# Editing a helical minibinder against a bacterial oxidoreductase

A tyrosine on a loop stood out at this site, an otherwise mostly helical surface where aromatic side chains lay among charged ones. The target was an oxidoreductase from a Gammaproteobacteria bacterium, and the binder was a 77-residue minibinder. All structures and outcomes here were computed, with nothing measured by experiment.

Target sequence: MLINNSGESLEERWQSIDDEQPTSEGNITISVTRWLREKENLLSHKGKIGLRIQGDTAIEALEDDLNHFELVVPEFPKYTDGRNFSLARILRKRFHFSGELRASGDILADQLFYLKRVGVDSFDLDEERIPFAKQSLNELSVRYQTSSDIDTTIFQRRG

Starting binder: SPEEEFLKLFNETMEAYDEFDDKDFDEAEKLEPFAMLANKMLYNFLMNGGKISEEDFEKSKKIMEDFRKLLKEKLNQ

Predicted structure:
Amino acid sequence: MLINNSGESLEERWQSIDDEQPTSEGNITISVTRWLREKENLLSHKGKIGLRIQGDTAIEALEDDLNHFELVVPEFPKYTDGRNFSLARILRKRFHFSGELRASGDILADQLFYLKRVGVDSFDLDEERIPFAKQSLNELSVRYQTSSDIDTTIFQRRG
Amino acid sequence: SPEEEFLKLFNETMEAYDEFDDKDFDEAEKLEPFAMLANKMLYNFLMNGGKISEEDFEKSKKIMEDFRKLLKEKLNQ
Repeated sequence: MLINNSGESLEERWQSIDDEQPTSEGNITISVTRWLREKENLLSHKGKIGLRIQGDTAIEALEDDLNHFELVVPEFPKYTDGRNFSLARILRKRFHFSGELRASGDILADQLFYLKRVGVDSFDLDEERIPFAKQSLNELSVRYQTSSDIDTTIFQRRG
Repeated sequence: SPEEEFLKLFNETMEAYDEFDDKDFDEAEKLEPFAMLANKMLYNFLMNGGKISEEDFEKSKKIMEDFRKLLKEKLNQ
């Protein structure tokens, strides 16, 4: 289920293409392996291209290619795998990637809170995770922002 | 209050990390797990109604102060 970094539901407009699957028309996401193998053919693709990456991706080798992607998707197969957190930060802060950054997979609510801080725009999560994700991305972020000012948090005053 | 002190300490810690990151990106990457730990402590604080026990506050304070000290030491290398 797809949500933005304010916890609002989003319409999925992208199709994930497996490495051996023929590309479809429209907006597609592909792996790093397929991009490196087929980039010259993919540059003539009619539609937007997004890139799926994993924690072992050598992102420095892709720096010059980033302007071809409207979407980059760090995939989280397990919430204990911290490597994609570094890639999200690298994309935003070092390479200044300005497209949509989407975290997908097994991500804990506190990790969503961190990913929002480092510049992730959207999250693709299991439906059972959505209530806690919305709390983390909306309610807690608002409480943190208001508690950081001179004025105290509304939540803290109620308690 | 301990709650106000916790939030101030967290904000100062993350500002210190952000300033370090601007100066030495590669070392900041190695230290990111500590920034994520601080973020988890904030998340838990907010989930606990913006309250923190004296024991948890002192533990969090030591962790964040040690992290800020490490950041300063790394900048002097």

The binder met the target with its first two helices. Each variant was built on the running best, initially the starting design. Edits were always in the binder, and every residue numbered above 77 belongs to the target.

## 1. F10->Y/L46->V

Binder F10, in helix 1, rested against the target's loop tyrosine, Y144, while L46, in helix 2, touched L140, R143 and Y144. Set against the running best, this variant was predicted to bind less well.

The binder shifted, Y10 only grazed R117, and V46 lay against E139 and L140. Both positions lost Y144, as did binder N11 and L42. That loss may explain the decline, though this pair alone could not show which edit caused it.

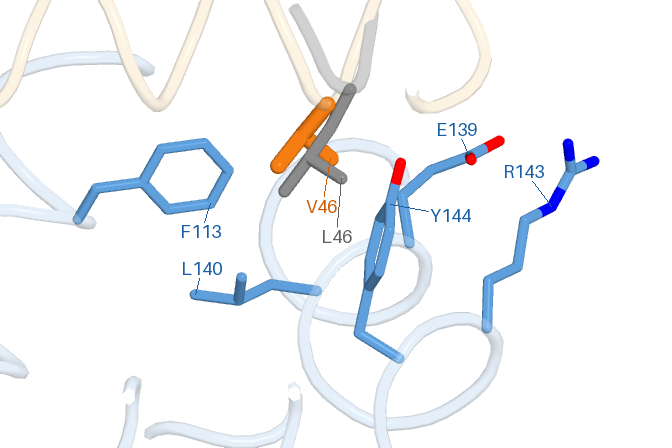
L46->V, with the old side chain gray, the new one orange, and target F113, E139, L140, R143 and Y144 blue. These views use one predicted model apiece and draw its polar contacts as dashes; the discussion ignores those that don't recur across predictions.

## 2. M14->R/L46->E

Two charges were introduced: arginine for helix 1's M14, which lay against target R117, and glutamate for L46, beside L140, R143 and Y144. The predicted outcome was a large decline in binding.

No reliable placement of the binder emerged. Repulsion from R117 and the cost of burying a carboxylate near L140 were both plausible causes.

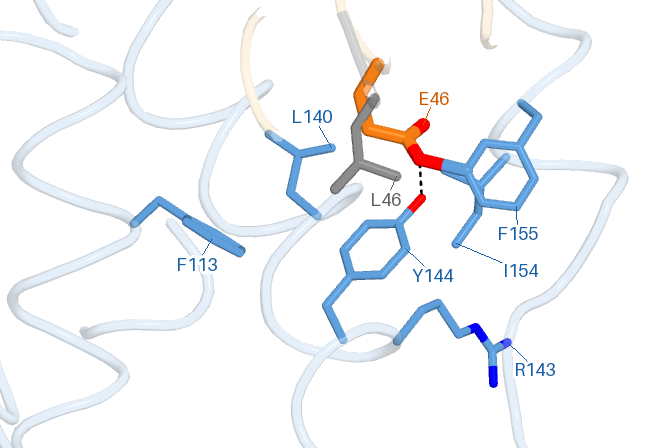
L46->E with target residues including F113, L140, R143 and Y144.

## 3. M14->L/E29->D

Binder M14 contacted target R117, and E29, in helix 2, contacted S86. With leucine and aspartate in their places, binding was expected to deteriorate.

L14 still reached R117, and D29 formed salt bridges with R89 and R94, but binder N11 and L46 lost their contacts with Y144. New charge pairs at one end apparently did not make up for losses at the other.

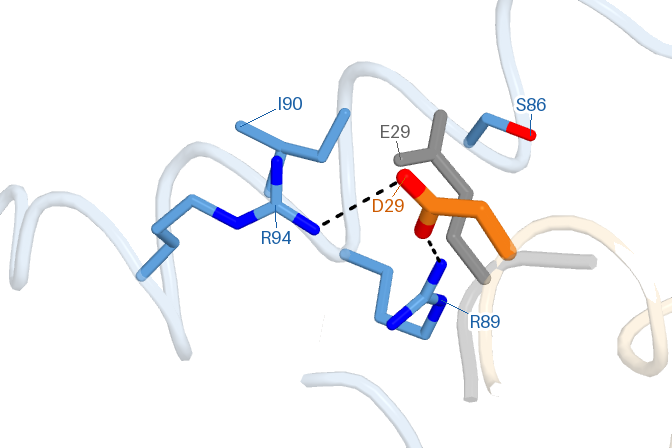
E29->D with target S86, R89, I90 and R94.

## 4. L46->V

Valine alone replaced L46, the neighbour of target L140, R143 and Y144. Compared with the running best, modelled binding was inferior.

V46 kept those partners, but binder N11 lost its hydrogen bond to Y144, and M47 moved from L140 to E139. Valine is shorter than leucine and less suited to helices, so it probably fitted the same surface less snugly.

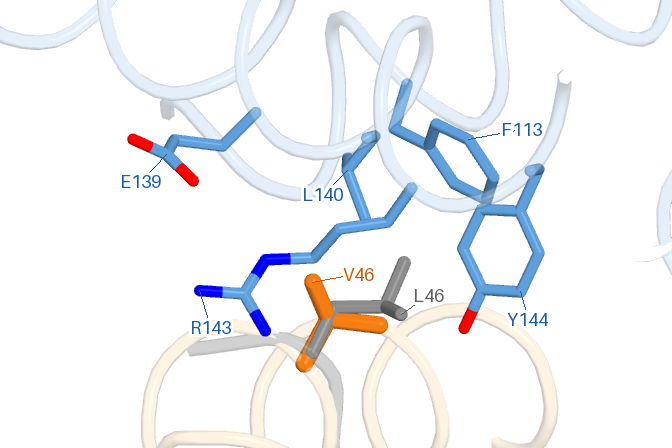
L46->V with target F113, E139, L140, R143 and Y144.

## 5. L46->A

The same leucine, spanning target L140, R143 and Y144, was cut back to alanine. The result was a decline in predicted binding.

A46 reached only L140. Binder N11 and L42 lost Y144, and N39 lost its hydrogen bond to the D110 backbone. Despite some added packing elsewhere, a methyl group seemed too small for this spot.

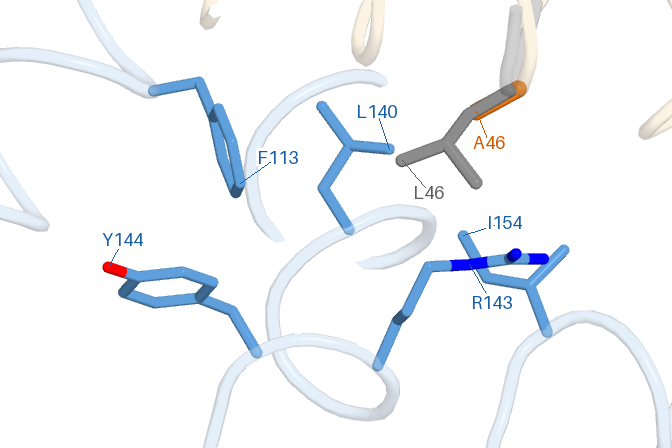
L46->A with target F113, L140, R143, Y144 and I154.

## 6. Y17->H/L46->W

Binder Y17, in helix 1, only brushed target R89, whereas L46 nestled against L140, R143 and Y144. For the histidine and tryptophan variant, binding was predicted to deteriorate sharply.

The complex had no dependable arrangement from which to read contacts. Tryptophan may have overfilled the leucine's space, but its effect could not be separated from that of histidine.

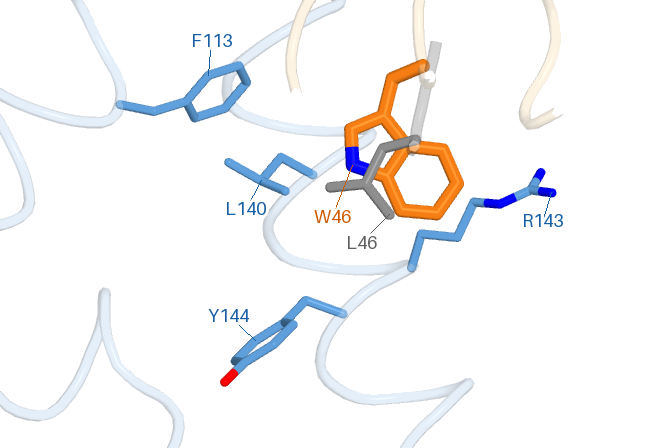
L46->W with target F113, L140, R143 and Y144.

## 7. L42->E/G50->N

In helix 2, L42 lay against target F113 and Y144, while G50, in a binder loop, had no lasting target contact. Against the running best, this variant's computed binding was weaker.

E42 hydrogen-bonded to Y144, the binder shifted, and its Y43 picked up F113 and S136. A carboxylate was probably a poor substitute for leucine beside aromatic rings, although replacing the flexible glycine could also have mattered.

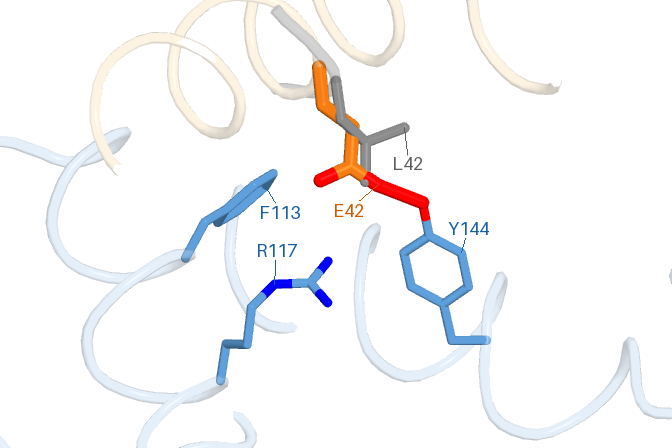
L42->E with target F113, R117 and Y144.

## 8. N48->V

Valine replaced N48, a residue late in helix 2 with no consistent partner on the target. The modelled outcome was a drop in binding.

V48 found no steady partner either, yet the binder moved and its E29 lost target S86. The contacts did not explain why, though valine may have disturbed the end of the helix.

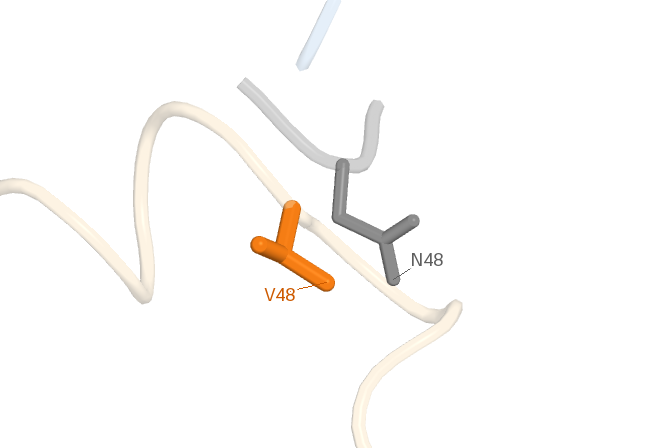
N48->V, with no target residue near enough to be drawn.

## 9. Y43->K

Binder Y43, in helix 2, sat against target A109, D110 and L140. With lysine there, binding was expected to fall steeply.

The binder could no longer be placed with confidence. Lysine could in principle pair with D110, but the result suggested that the ring's broad packing surface mattered more.

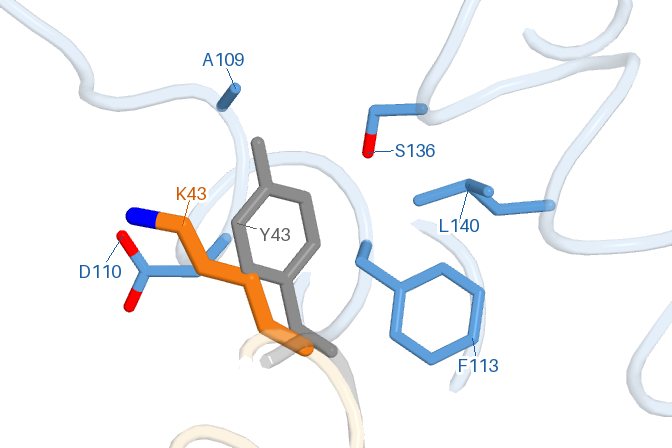
Y43->K, laid onto the earlier design's pose, with target A109, D110, F113, S136 and L140.

## 10. F25->L

F25, early in helix 2, leaned on target I90 and R94. Set against the running best, the leucine variant was superior in predicted binding, and the edit was carried forward.

L25 kept only R94. Elsewhere, binder L7 gained packing with Y144, D21 with R89, and E32 with F85, while Y43 and M47 lost L140 and N39 lost its bond to D110. The smaller side chain may have let the helices settle more favorably overall.

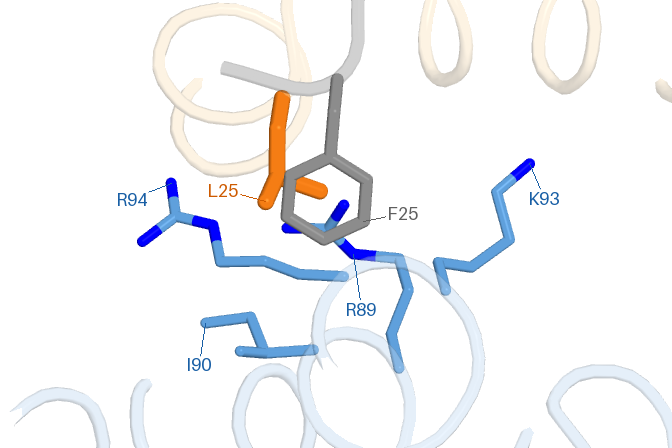
F25->L with target R89, I90, K93 and R94.

## 11. N11->S

Helix 1's N11, which hydrogen-bonded to target Y144, was shortened to serine. The computed outcome was weaker binding.

S11 hardly reached Y144. Binder L46 gained a backbone hydrogen bond to R143 but lost F113, and M47 lost F132 and S136. Serine was probably too short to preserve asparagine's bond.

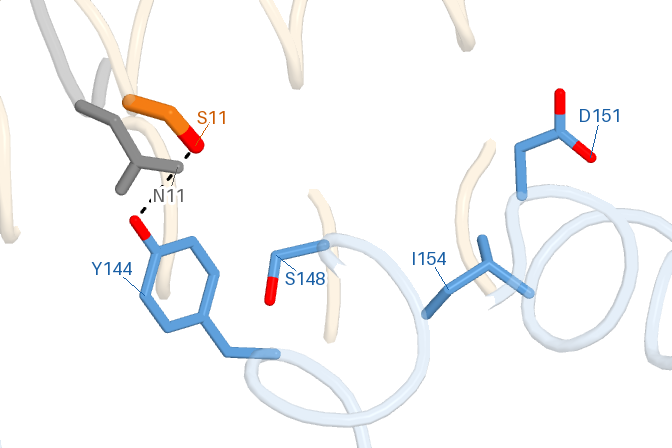
N11->S with target Y144, S148, D151 and I154.

## 12. F10->Y

This edit added a hydroxyl to binder F10, whose ring met target Y144. Binding was predicted to deteriorate greatly.

The binder adopted a different pose, with Y10 against target G82 and R83 and hydrogen-bonded to the G82 backbone. The original arrangement may have had no room or partner for the hydroxyl. A new hydrogen bond means little if the whole binder has to move to make it.

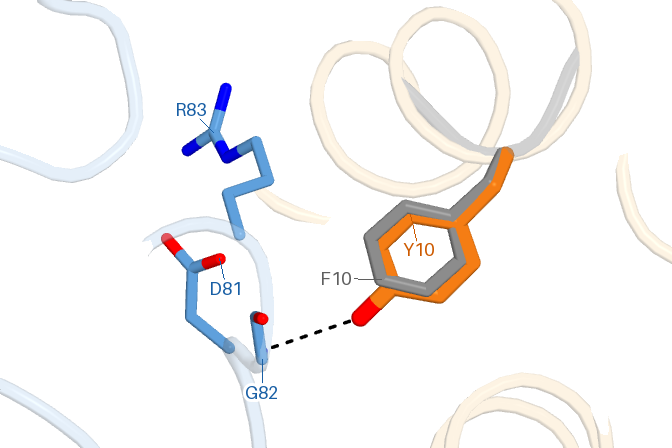
F10->Y, with the old binder laid onto the new pose, beside target D81, G82 and R83.

## 13. Y43->F

Binder Y43 now touched target A109, D110, F113 and F132, and phenylalanine removed only its hydroxyl. Relative to the running best, predicted binding was inferior.

F43 exchanged F132 for S136 and L140. Binder M47 traded S136 and E139 for L140, the backbone bond to R143 passed from G49 to L46, and N39 regained D110. These mixed changes gave no clear cause, though the hydroxyl may have helped position the ring.

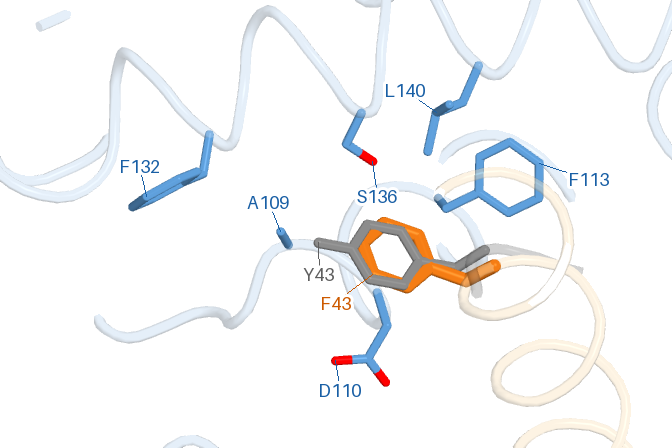
Y43->F with target A109, D110, F113, F132, S136 and L140.

## 14. E15->S/Y43->F

The same ring edit, beside target A109, D110, F113 and F132, was paired with serine at E15, a helix 1 position without a stable target contact. The result was a decline in modelled binding.

S15 remained unengaged, and F43 swapped F132 for L140. Binder M47 again left S136 and E139, and D21 lost its salt bridge to K93. Since Y43->F had been unfavorable alone, serine was not necessarily to blame.

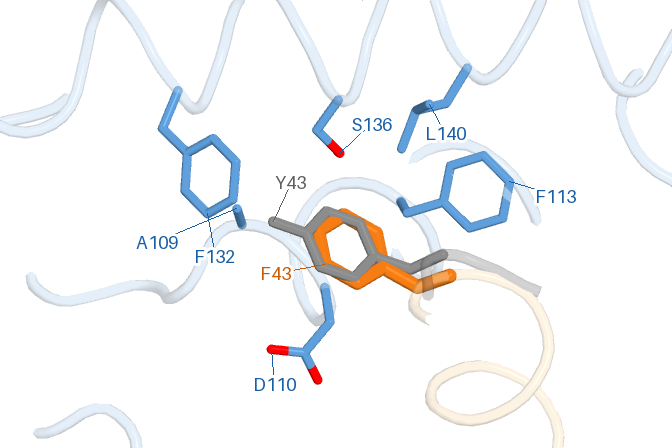
Y43->F in the double variant, with target A109, D110, F113, F132, S136 and L140.

## 15. E32->I/N39->E

In helix 2, E32 touched target F85, hydrogen-bonded to S86 and Y114, and formed a salt bridge with R89, while N39 rested on Y114. For this variant, binding was predicted to improve, and both edits were kept.

I32 lay against S86, R89 and Y114, and E39 met F113 and Y114 while pairing with R117. Binder Y17 gained a hydrogen bond to Y114 and E29 to S86, although L42 and M47 lost some packing. Nonpolar bulk beside Y114 and an acid near R117 plausibly outweighed the lost polar bonds, but neither edit was tested alone.

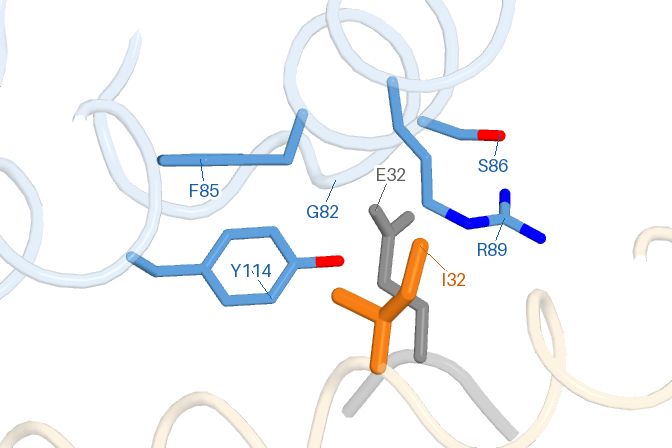
E32->I with target G82, F85, S86, R89 and Y114.

## 16. L25->G

By now binder L25 lay against target R89, K93 and R94, with a backbone hydrogen bond to R89. Set against the running best, the glycine variant had poorer predicted binding.

Only the backbone bond survived at G25. Binder Y17 also lost its bond to Y114, and D21 its packing with K93. Leucine had outdone phenylalanine, but removing the side chain probably sacrificed useful packing and loosened the helix.

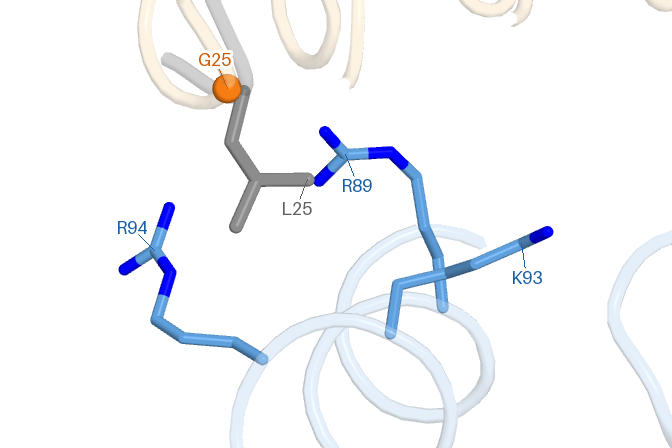
L25->G with target R89, K93 and R94.

## The final design and what the target wants

The best design overall carried F25->L/E32->I/N39->E. It was predicted to bind far better than the start, with a confidently modelled interface.

Final binder: SPEEEFLKLFNETMEAYDEFDDKDLDEAEKLIPFAMLAEKMLYNFLMNGGKISEEDFEKSKKIMEDFRKLLKEKLNQ

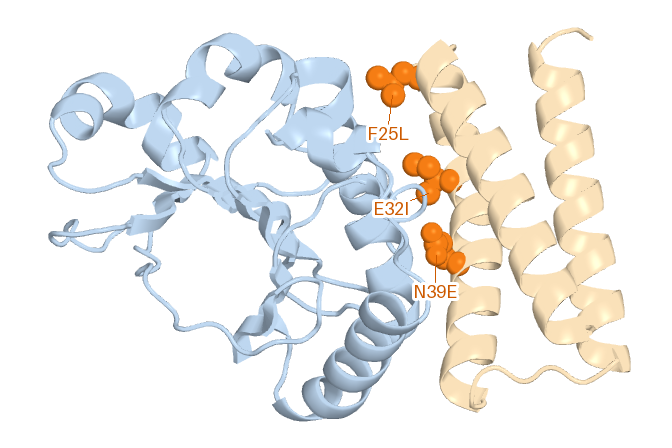
The whole final complex, with the target pale blue, the binder pale orange, and side chains that differ from the start as orange spheres.

Around target F113, L140 and Y144, the predictions favored closely fitted, largely nonpolar binder side chains: phenylalanine at 10, leucine at 46, tyrosine at 43 and, on the evidence of a paired edit, leucine at 42. Asparagine was preferred to serine at 11.

Along the target's basic stretch, the favored design set binder acids D18, D21, D22 and D26 against R117, R89, K93 and R94, with a medium-sized leucine at 25 lying among the long basic side chains. Near target Y114 and R117, isoleucine at 32 and glutamate at 39 were favored together.

The predictions argued against shrinking L46, stripping position 25 to glycine, adding a hydroxyl at 10 or removing one at 43, and placing valine at 48. Every variant that put a charge at packing positions 14, 42, 43 or 46 was also predicted to bind less well.